# A minibinder for arsenite methyltransferase

An isoleucine stood out from a helix of the target, arsenite methyltransferase from a Dehalococcoidia bacterium, with acidic and basic side chains close by. A 70-residue helical minibinder was modelled against this patch. All structures and outcomes here were computed rather than measured, with each change judged from the predicted interface.

Target sequence: MKAGETVLDLGCGGGIDSFIAAKEAGPTGRVIGVDMTPRMITLARNNANKLETSNVMLKRGHIEQIPQEETTVDLVISNGVIALSEWKHMAFSEIYRVLKPGGRFVISDVVTTSLLPESVRDQTGQWVECVAGAALKSDYLSMIESAGFTDVEILEERSGPEGHEEWRSLLTSLTIRAFKRAQ

Starting binder: GLDPLTRLITRFLFSNFIRRYHRITGSINREKIRKMALKIIKLYFEDPSDEIYEEFEEIFDEVFDDYINQ

Here is the predicted structure of the unmutated complex.
């Protein structure tokens, strides 16, 4: 990141990533945080006040129809949100739209390396939400390329978190950077 | 001091925060990251004692050292 950049945080939640980006962008930069949940936006505004962060704007919205004008941002960030969308291709198309030529995204998400066991579907609760939305790694990367992104790079890949569930090794956390080609 | 569960959760939070800071910014500046991590901890812990705050600082330094040495 460089000072003065405009950053968009998709699924900003309570705003932590937005505040990190705002600190590094400095007083000449700005961050737009977007979350679909009104309660998350309220929490993020309260946190911004407590942290005395003034260069963050928080908007309610969906990642499949981002409330931001085309070609206005330098960097899109997101952590664990794209994986939850049933319309991931639309999310990546919208990310492409809002980025300036030469702009980039850095996104962290959970994907699968192979089909999950049928028994995982029978375990209800928190796991269903996180796991049911996870795409195959190859499909996830293909959606990024199909949206028009270039220089796709896996910055970090970590296989299954600690735990004894054998299927956890099929889950992988990816951090991916990709660029919108400069015109 | 911090109980063992809270200490474990704090290590996880700092590890995740340092990684996110590095991925978003490309920076591994210890003092910048420490300063912000400790400000953010105030969102979770109302008015920690000086002893507890010092323990947070120690945990941060341990986790940061682990991160840069990996």
């Amino acid at each position: 990141m460089k000072a003065g950049e405009t950053v968009l945080d998709l699924g900003c939640g309570g705003g932590i990533d937005s505040f990190i980006a705002a600190k590094e962008a400095g007083p000449t930069g700005r961050v737009i945080g977007v979350d679909m949940t009104p309660r998350m936006i309220t929490l993020a505004r309260n946190n911004a006040n407590k942290l005395e962060t003034s260069n963050v704007m928080l908007k309610r919205g969906h990642i499949e129809q981002i409330p931001q004008e085309e070609t206005t941002v330098d960097l899109v960030i997101s952590n664990g949100v794209i994986a939850l969308s049933e319309w991931k291709h639309m999310a990546f198309s919208e990310i492409y739209r809002v980025l300036k030529p030469g702009g980039r995204f850095v996104i962290s998400d959970v994907v699968t390396t192979s089909l999950l066991p049928e028994s995982v579907r029978d375990q209800t609760g928190q796991w269903v939400e996180c796991v049911a939305g996870a795409a195959l790694k190859s499909d996830y990367l293909s959606m990024i390329e199909s949206a028009g992104f270039t220089d796709v790079e896996i910055l970090e890949e970590r296989s299954g978190p600690e735990g004894h569930e054998e299927w956890r090794s099929l889950l992988t956390s990816l951090t991916i950077r990709a660029f919108k080609r400069a015109q | 001091g911090l109980d063992p569960l809270t200490r474990l959760i704090t290590r996880f939070l700092f590890s995740n925060f340092i990684r996110r800071y590095h991925r978003i910014t490309g920076s591994i500046n210890r003092e910048k990251i420490r300063k912000m991590a400790l400000k953010i901890i105030k969102l979770y812990f109302e008015d920690p004692s000086d002893e507890i705050y010092e323990e947070f600082e120690e945990i941060f330094d341990e986790v940061f050292d682990d991160y840069i040495n990996q």

That isoleucine was the target's Ile20. The binder's first helix lay across it and reached a neighbouring sheet, while its second ran past target Phe19 and Lys23 toward Leu51.

## The hydrophobic patch and its rim

M36N with L43A was predicted to impair binding severely compared with the starting design. Binder Met36 had rested on target Phe19, Ile20 and Lys23, and binder Leu43 on target Asn47, Lys50 and Leu51. The mutant could not be placed reliably. Both swaps removed nonpolar surface, which may have left the second helix little to grip with.

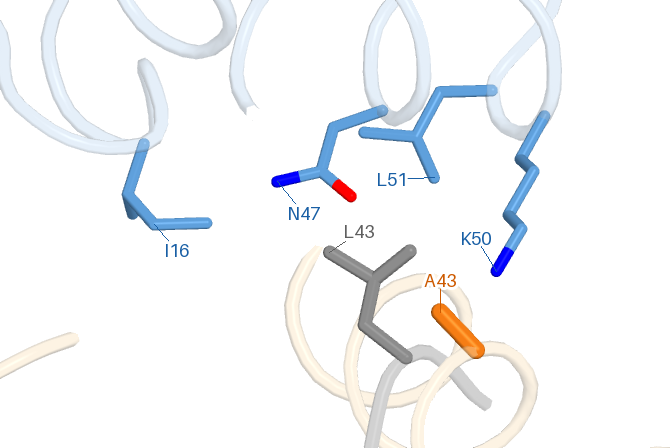
L43A laid onto the earlier pose near target Asn47, Lys50 and Leu51, with the old side chain gray, the new one orange and target residues blue. Dashes in these pictures mark polar contacts in a single prediction; the discussion ignores those that don't recur across predictions.

The F17Q and S27N mutant was predicted to bind worse than the starting design. Binder Phe17 had covered target Ile16 and Ile20, while Ser27, in a binder loop, only grazed target Glu24. No dependable arrangement emerged. A polar amide would be a poor partner for isoleucines, though the loop swap could also have mattered.

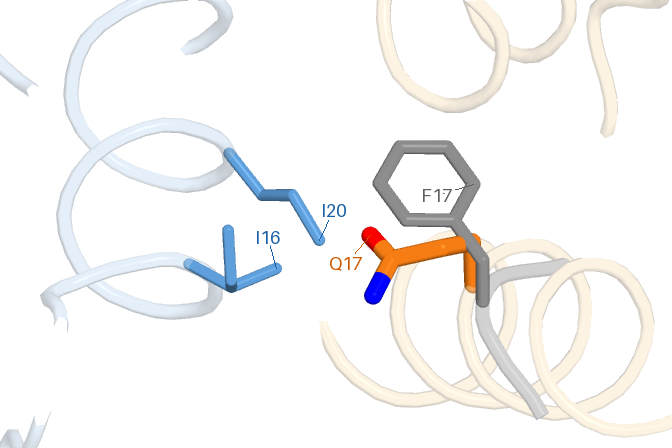
F17Q laid onto the earlier pose beside target Ile16 and Ile20.

It seemed that R23Q, K32M and M36K together were unfavorable to predicted binding. Binder Arg23 had formed a salt bridge with target Glu156 and a hydrogen bond with Ser108, and binder Lys32 had paired with target Glu24. The mutant's position was uncertain, but neutral replacements could not keep those charge pairs, and a lysine at 36 would face the target's own Lys23.

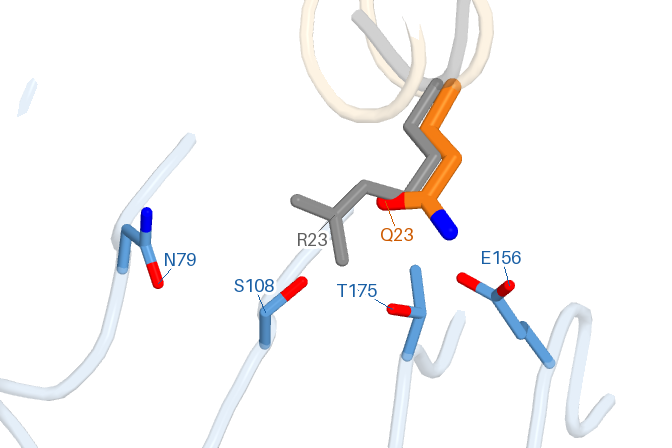
R23Q laid onto the earlier pose near target Ser108, Glu156 and Thr175.

Computationally, the binder carrying R20Y, Y21F and L43I bound less well than the starting design. Binder Arg20 had formed a salt bridge with target Asp17, and binder Tyr21 had hydrogen-bonded to target Glu24. The new placement was unreliable. Losing Arg20's charge, losing Tyr21's hydroxyl or reshaping Leu43 could each have contributed, and the starting design stayed in place.

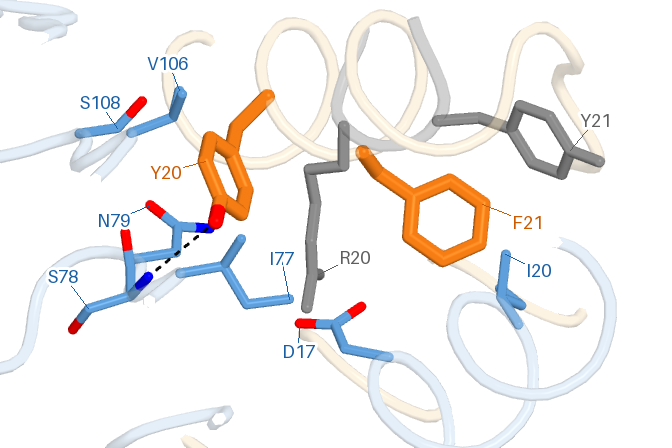
R20Y and Y21F with target Asp17, Ile20 and Ser108.

L5K, I40V and E54Q were predicted to improve binding greatly, and this mutant became the best design so far. Binder Ile40 had pressed against target Ile16 and Leu51, which the smaller valine only brushed. Binder positions 5 and 54 made no lasting contact before or after. The contacts did not explain the gain, and no single swap could be credited.

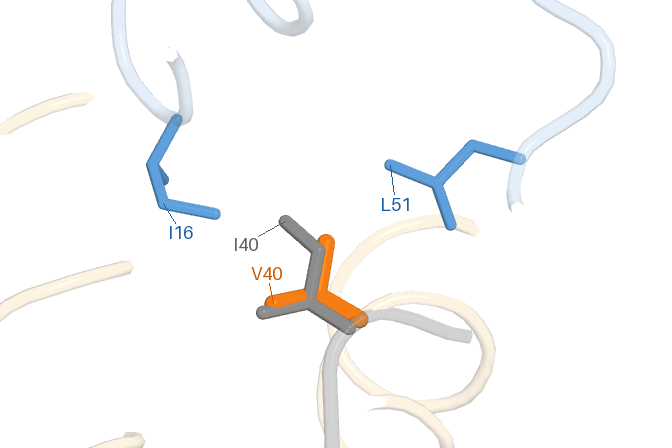
I40V beside target Ile16 and Leu51.

## Around the target's Asp17 and Glu24

The R20K and L43V mutant was expected to bind far worse than the best design so far, and its position on the target was unresolved. Lysine kept binder Arg20's charge but lacked the flat guanidinium group that had paired with target Asp17. Valine had less reach than binder Leu43 toward target Lys50 and Leu51. Shape may therefore have mattered as well as chemical class.

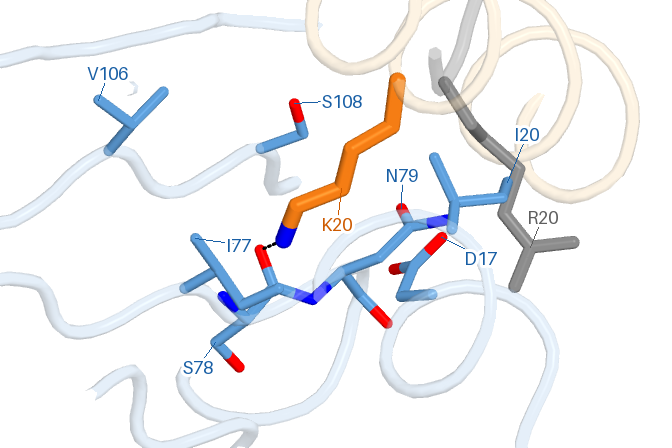
R20K with target Asp17, Asn79 and Ser108.

I24E with T25Q appeared strongly unfavorable to modelled binding. Binder Ile24 had nestled against target Asp17, Ile20 and Ile77, and binder Thr25 had touched target Met1 and Glu24, making a backbone hydrogen bond to Met1. The model found no convincing placement. Glutamate would bring a negative charge into a largely nonpolar recess beside an aspartate, a plausible source of the loss.

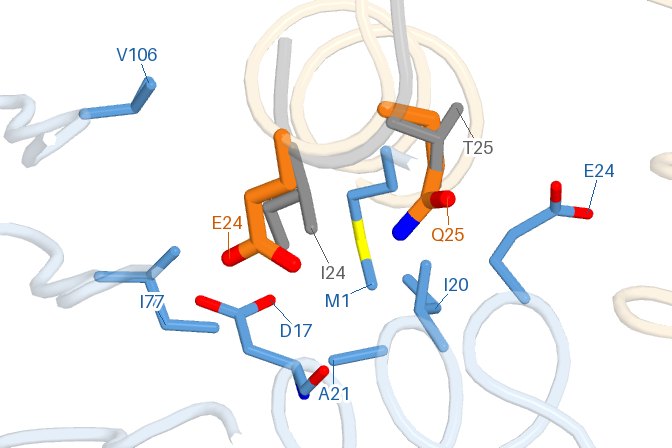
I24E and T25Q laid onto the earlier pose near target Met1, Asp17, Ile20 and Ile77.

In the prediction, the binder carrying Y21I, M36L and K39Q fell far short of the best design so far. Binder Tyr21 and Met36 had both leaned on target Ile20, while binder Lys39 just reached target Leu51. The new contacts were uncertain. Isoleucine could not supply tyrosine's hydrogen bond to target Glu24, and branched leucine may have fitted less readily than flexible methionine.

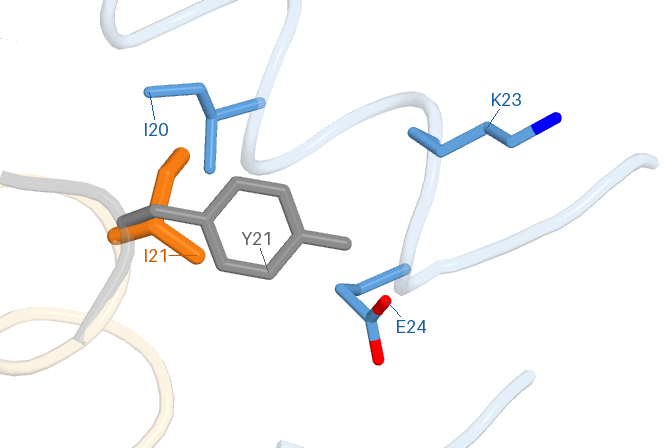
Y21I laid onto the earlier pose beside target Ile20, Lys23 and Glu24.

R23A with T25Y sharply weakened predicted binding, leaving no trustworthy model of the complex. Alanine gave up binder Arg23's salt bridge to target Glu156 and its contact with Thr175. Tyrosine may also have been too bulky where binder Thr25 had brought the backbone close to target Met1.

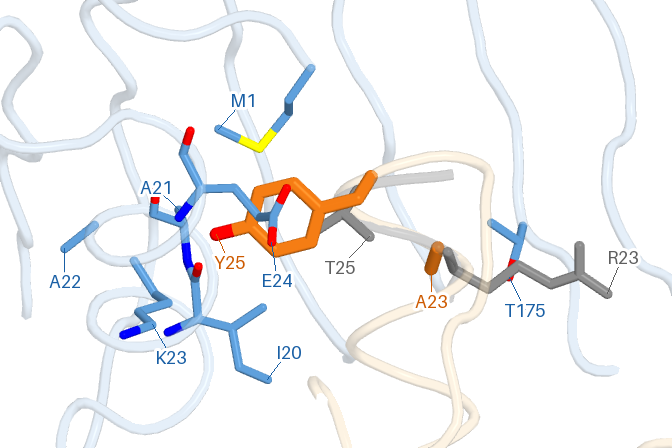
T25Y and R23A laid onto the earlier pose near target Met1, Glu24 and Thr175.

The R20Q, I24A and M36E mutant was predicted to bind much worse, and was modelled in a different pose. Binder Gln20 lay against target Glu129, in place of arginine's pairing with Asp17. Binder Ala24 and Glu36 kept no consistent contact, whereas their predecessors had both touched target Ile20. Removing charge and nonpolar bulk together apparently released the binder from its site.

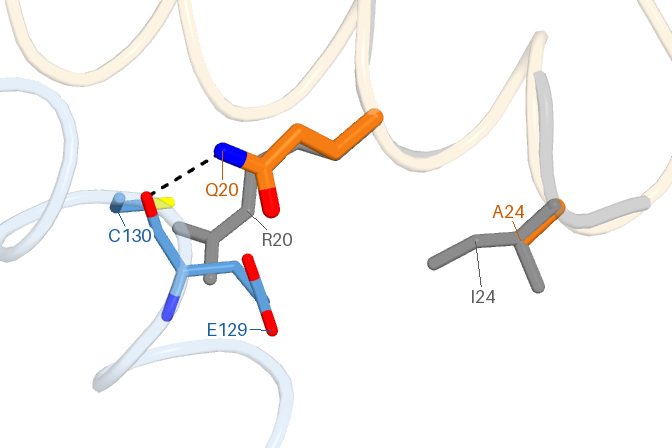
I24A and R20Q near target Glu129 and Cys130, with the old binder laid onto the new pose.

## The target's Lys23 and the binder's periphery

It seemed that F17V with K35D was favorable to predicted binding, and both swaps were carried into the best design so far. Binder Phe17 had covered target Ile16 and Ile20, but valine only skimmed Ile20, so the large ring was evidently dispensable. Binder Lys35 had lacked a regular partner, whereas aspartate formed a salt bridge with target Lys23. Binder Arg20 also gained contact with target Asn79 and a hydrogen bond to Ser108, and binder Tyr21 reached target Lys23. The new charge pair offered an attractive explanation, although neither swap was tested alone.

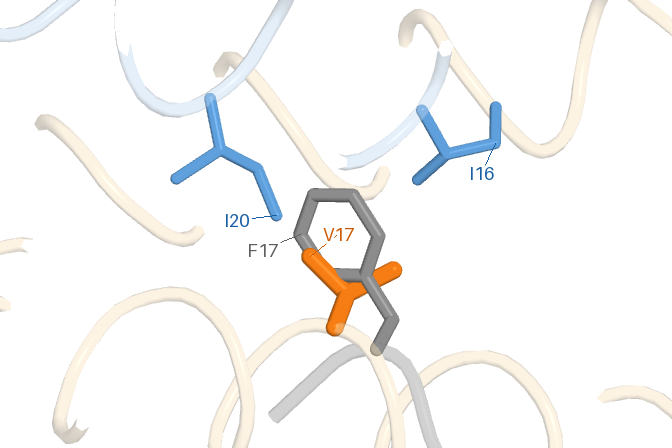
F17V beside target Ile16 and Ile20.

Computationally, the binder carrying Y21H and K39P bound far less well than the best design so far. Binder Tyr21 had spanned target Ile20, Lys23 and Glu24, and binder Lys39 had sat near the like charge of target Lys23. The mutant had no well-defined position. Histidine may have been too short to reach Glu24, and proline may have distorted the second helix, outweighing any relief from repulsion.

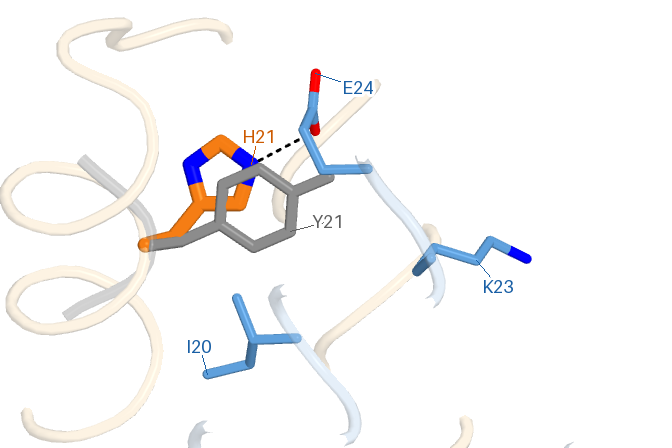
Y21H with target Ile20, Lys23 and Glu24.

D3S with F14L made no real difference to computed binding, and neither was kept. Binder position 3, in a loop, and position 14, in the first helix, had no sustained target contact with either side chain, which fitted the neutral result.

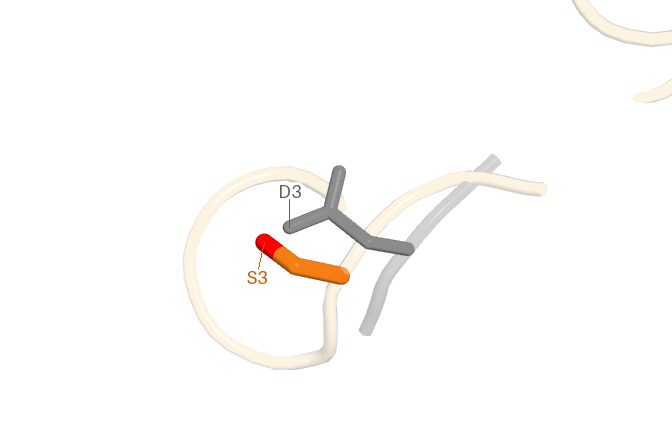
D3S, with no target residue close enough to be drawn.

## The recess at the target's Ile77

The R19H, I24K and K32D mutant was expected to bind far worse, and could not be positioned with confidence. Binder Arg19 had been near the like-charged target Arg158, binder Ile24 against target Asp17 and Ile77, and binder Lys32 paired with target Glu24. Any benefit from histidine was presumably swamped by partly burying a lysine or by facing Glu24 with another acid.

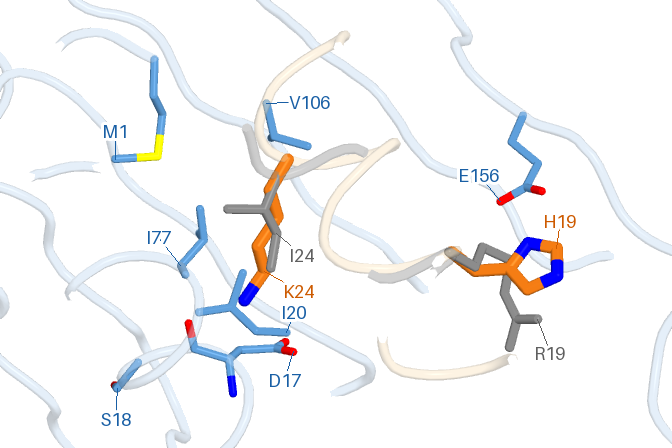
I24K and R19H laid onto the earlier pose near target Asp17, Ile77 and Glu156.

I24V with M36I appeared highly unfavorable to predicted binding. Binder Val24 kept isoleucine's contacts with target Asp17 and Ile77 and added Ile20 and Ala21. Binder Ile36 still met target Ile20 and Lys23 but lost methionine's contact with Phe19. Binder Arg20 exchanged target Asn79 and Ser108 for Ile16, and binder Tyr21 left target Lys23. The shorter side chains may have shifted the helices enough to spoil these neighbouring interactions.

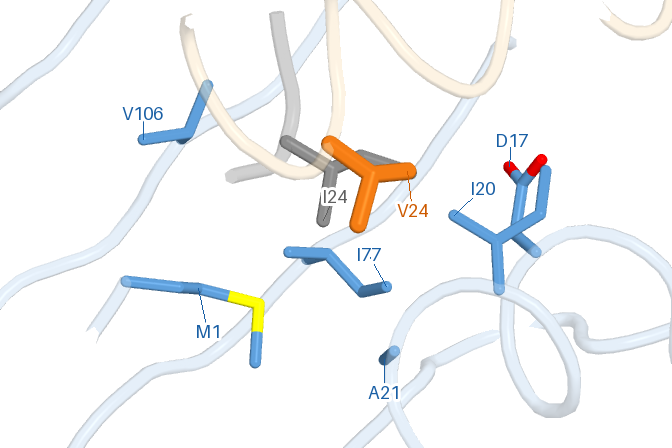
I24V among target Asp17, Ile20, Ala21 and Ile77.

The binder carrying Y21R and I24F was predicted to bind much more weakly than the best design so far, and its placement was doubtful. Arginine might have paired with target Glu24, but would replace binder Tyr21's ring with a positive charge beside target Lys23. Phenylalanine may have overfilled the space binder Ile24 had occupied against target Asp17 and Ile77.

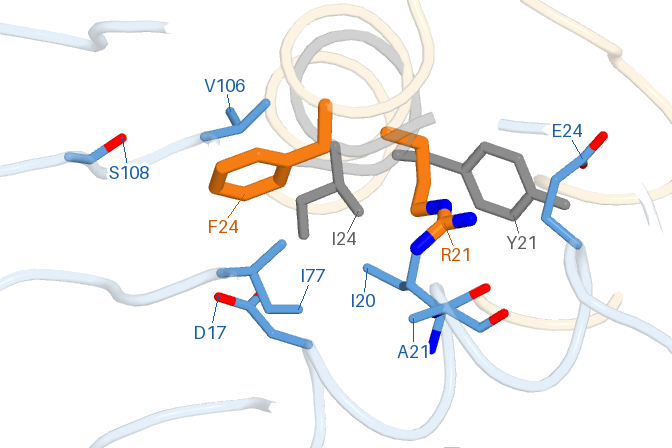
I24F and Y21R laid onto the earlier pose near target Asp17, Ile20, Glu24 and Ile77.

## What this target wants

The best design overall carried L5K, F17V, K35D, I40V and E54Q. Its interface was confidently modelled, and its predicted binding was far better than the starting design's.

Final binder: GLDPKTRLITRFLFSNVIRRYHRITGSINREKIRDMALKVIKLYFEDPSDEIYQEFEEIFDEVFDDYINQ

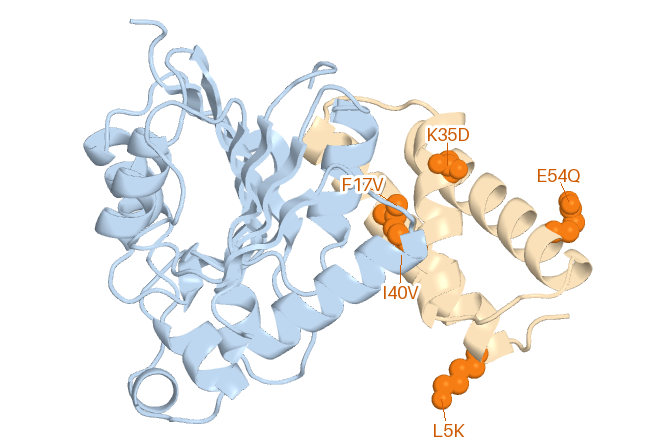
The final complex, with the target pale blue, the binder pale orange and side chains that differ from the start as orange spheres.

The predictions favored closely fitted nonpolar side chains on the binder: isoleucine at 24 against target Ile77, methionine at 36 across target Phe19 and Ile20, and leucine at 43 against target Leu51. Tyrosine at 21 combined a ring over target Ile20 with a hydrogen bond to Glu24, and a small threonine at 25 sat beside target Met1. Valine sufficed at 17 and 40.

Around this core, they favored complementary charges: binder Arg20 for target Asp17, binder Arg23 for target Glu156, binder Lys32 for target Glu24, and binder Asp35 for target Lys23.

They argued against charged residues at binder positions 24 and 36, removing those charge pairs, and proline in the second helix. Even conservative swaps at 20, 21, 24, 36 and 43 appeared only in mutants with weaker predicted binding. Since every mutant combined swaps, these preferences remained inferences about each position.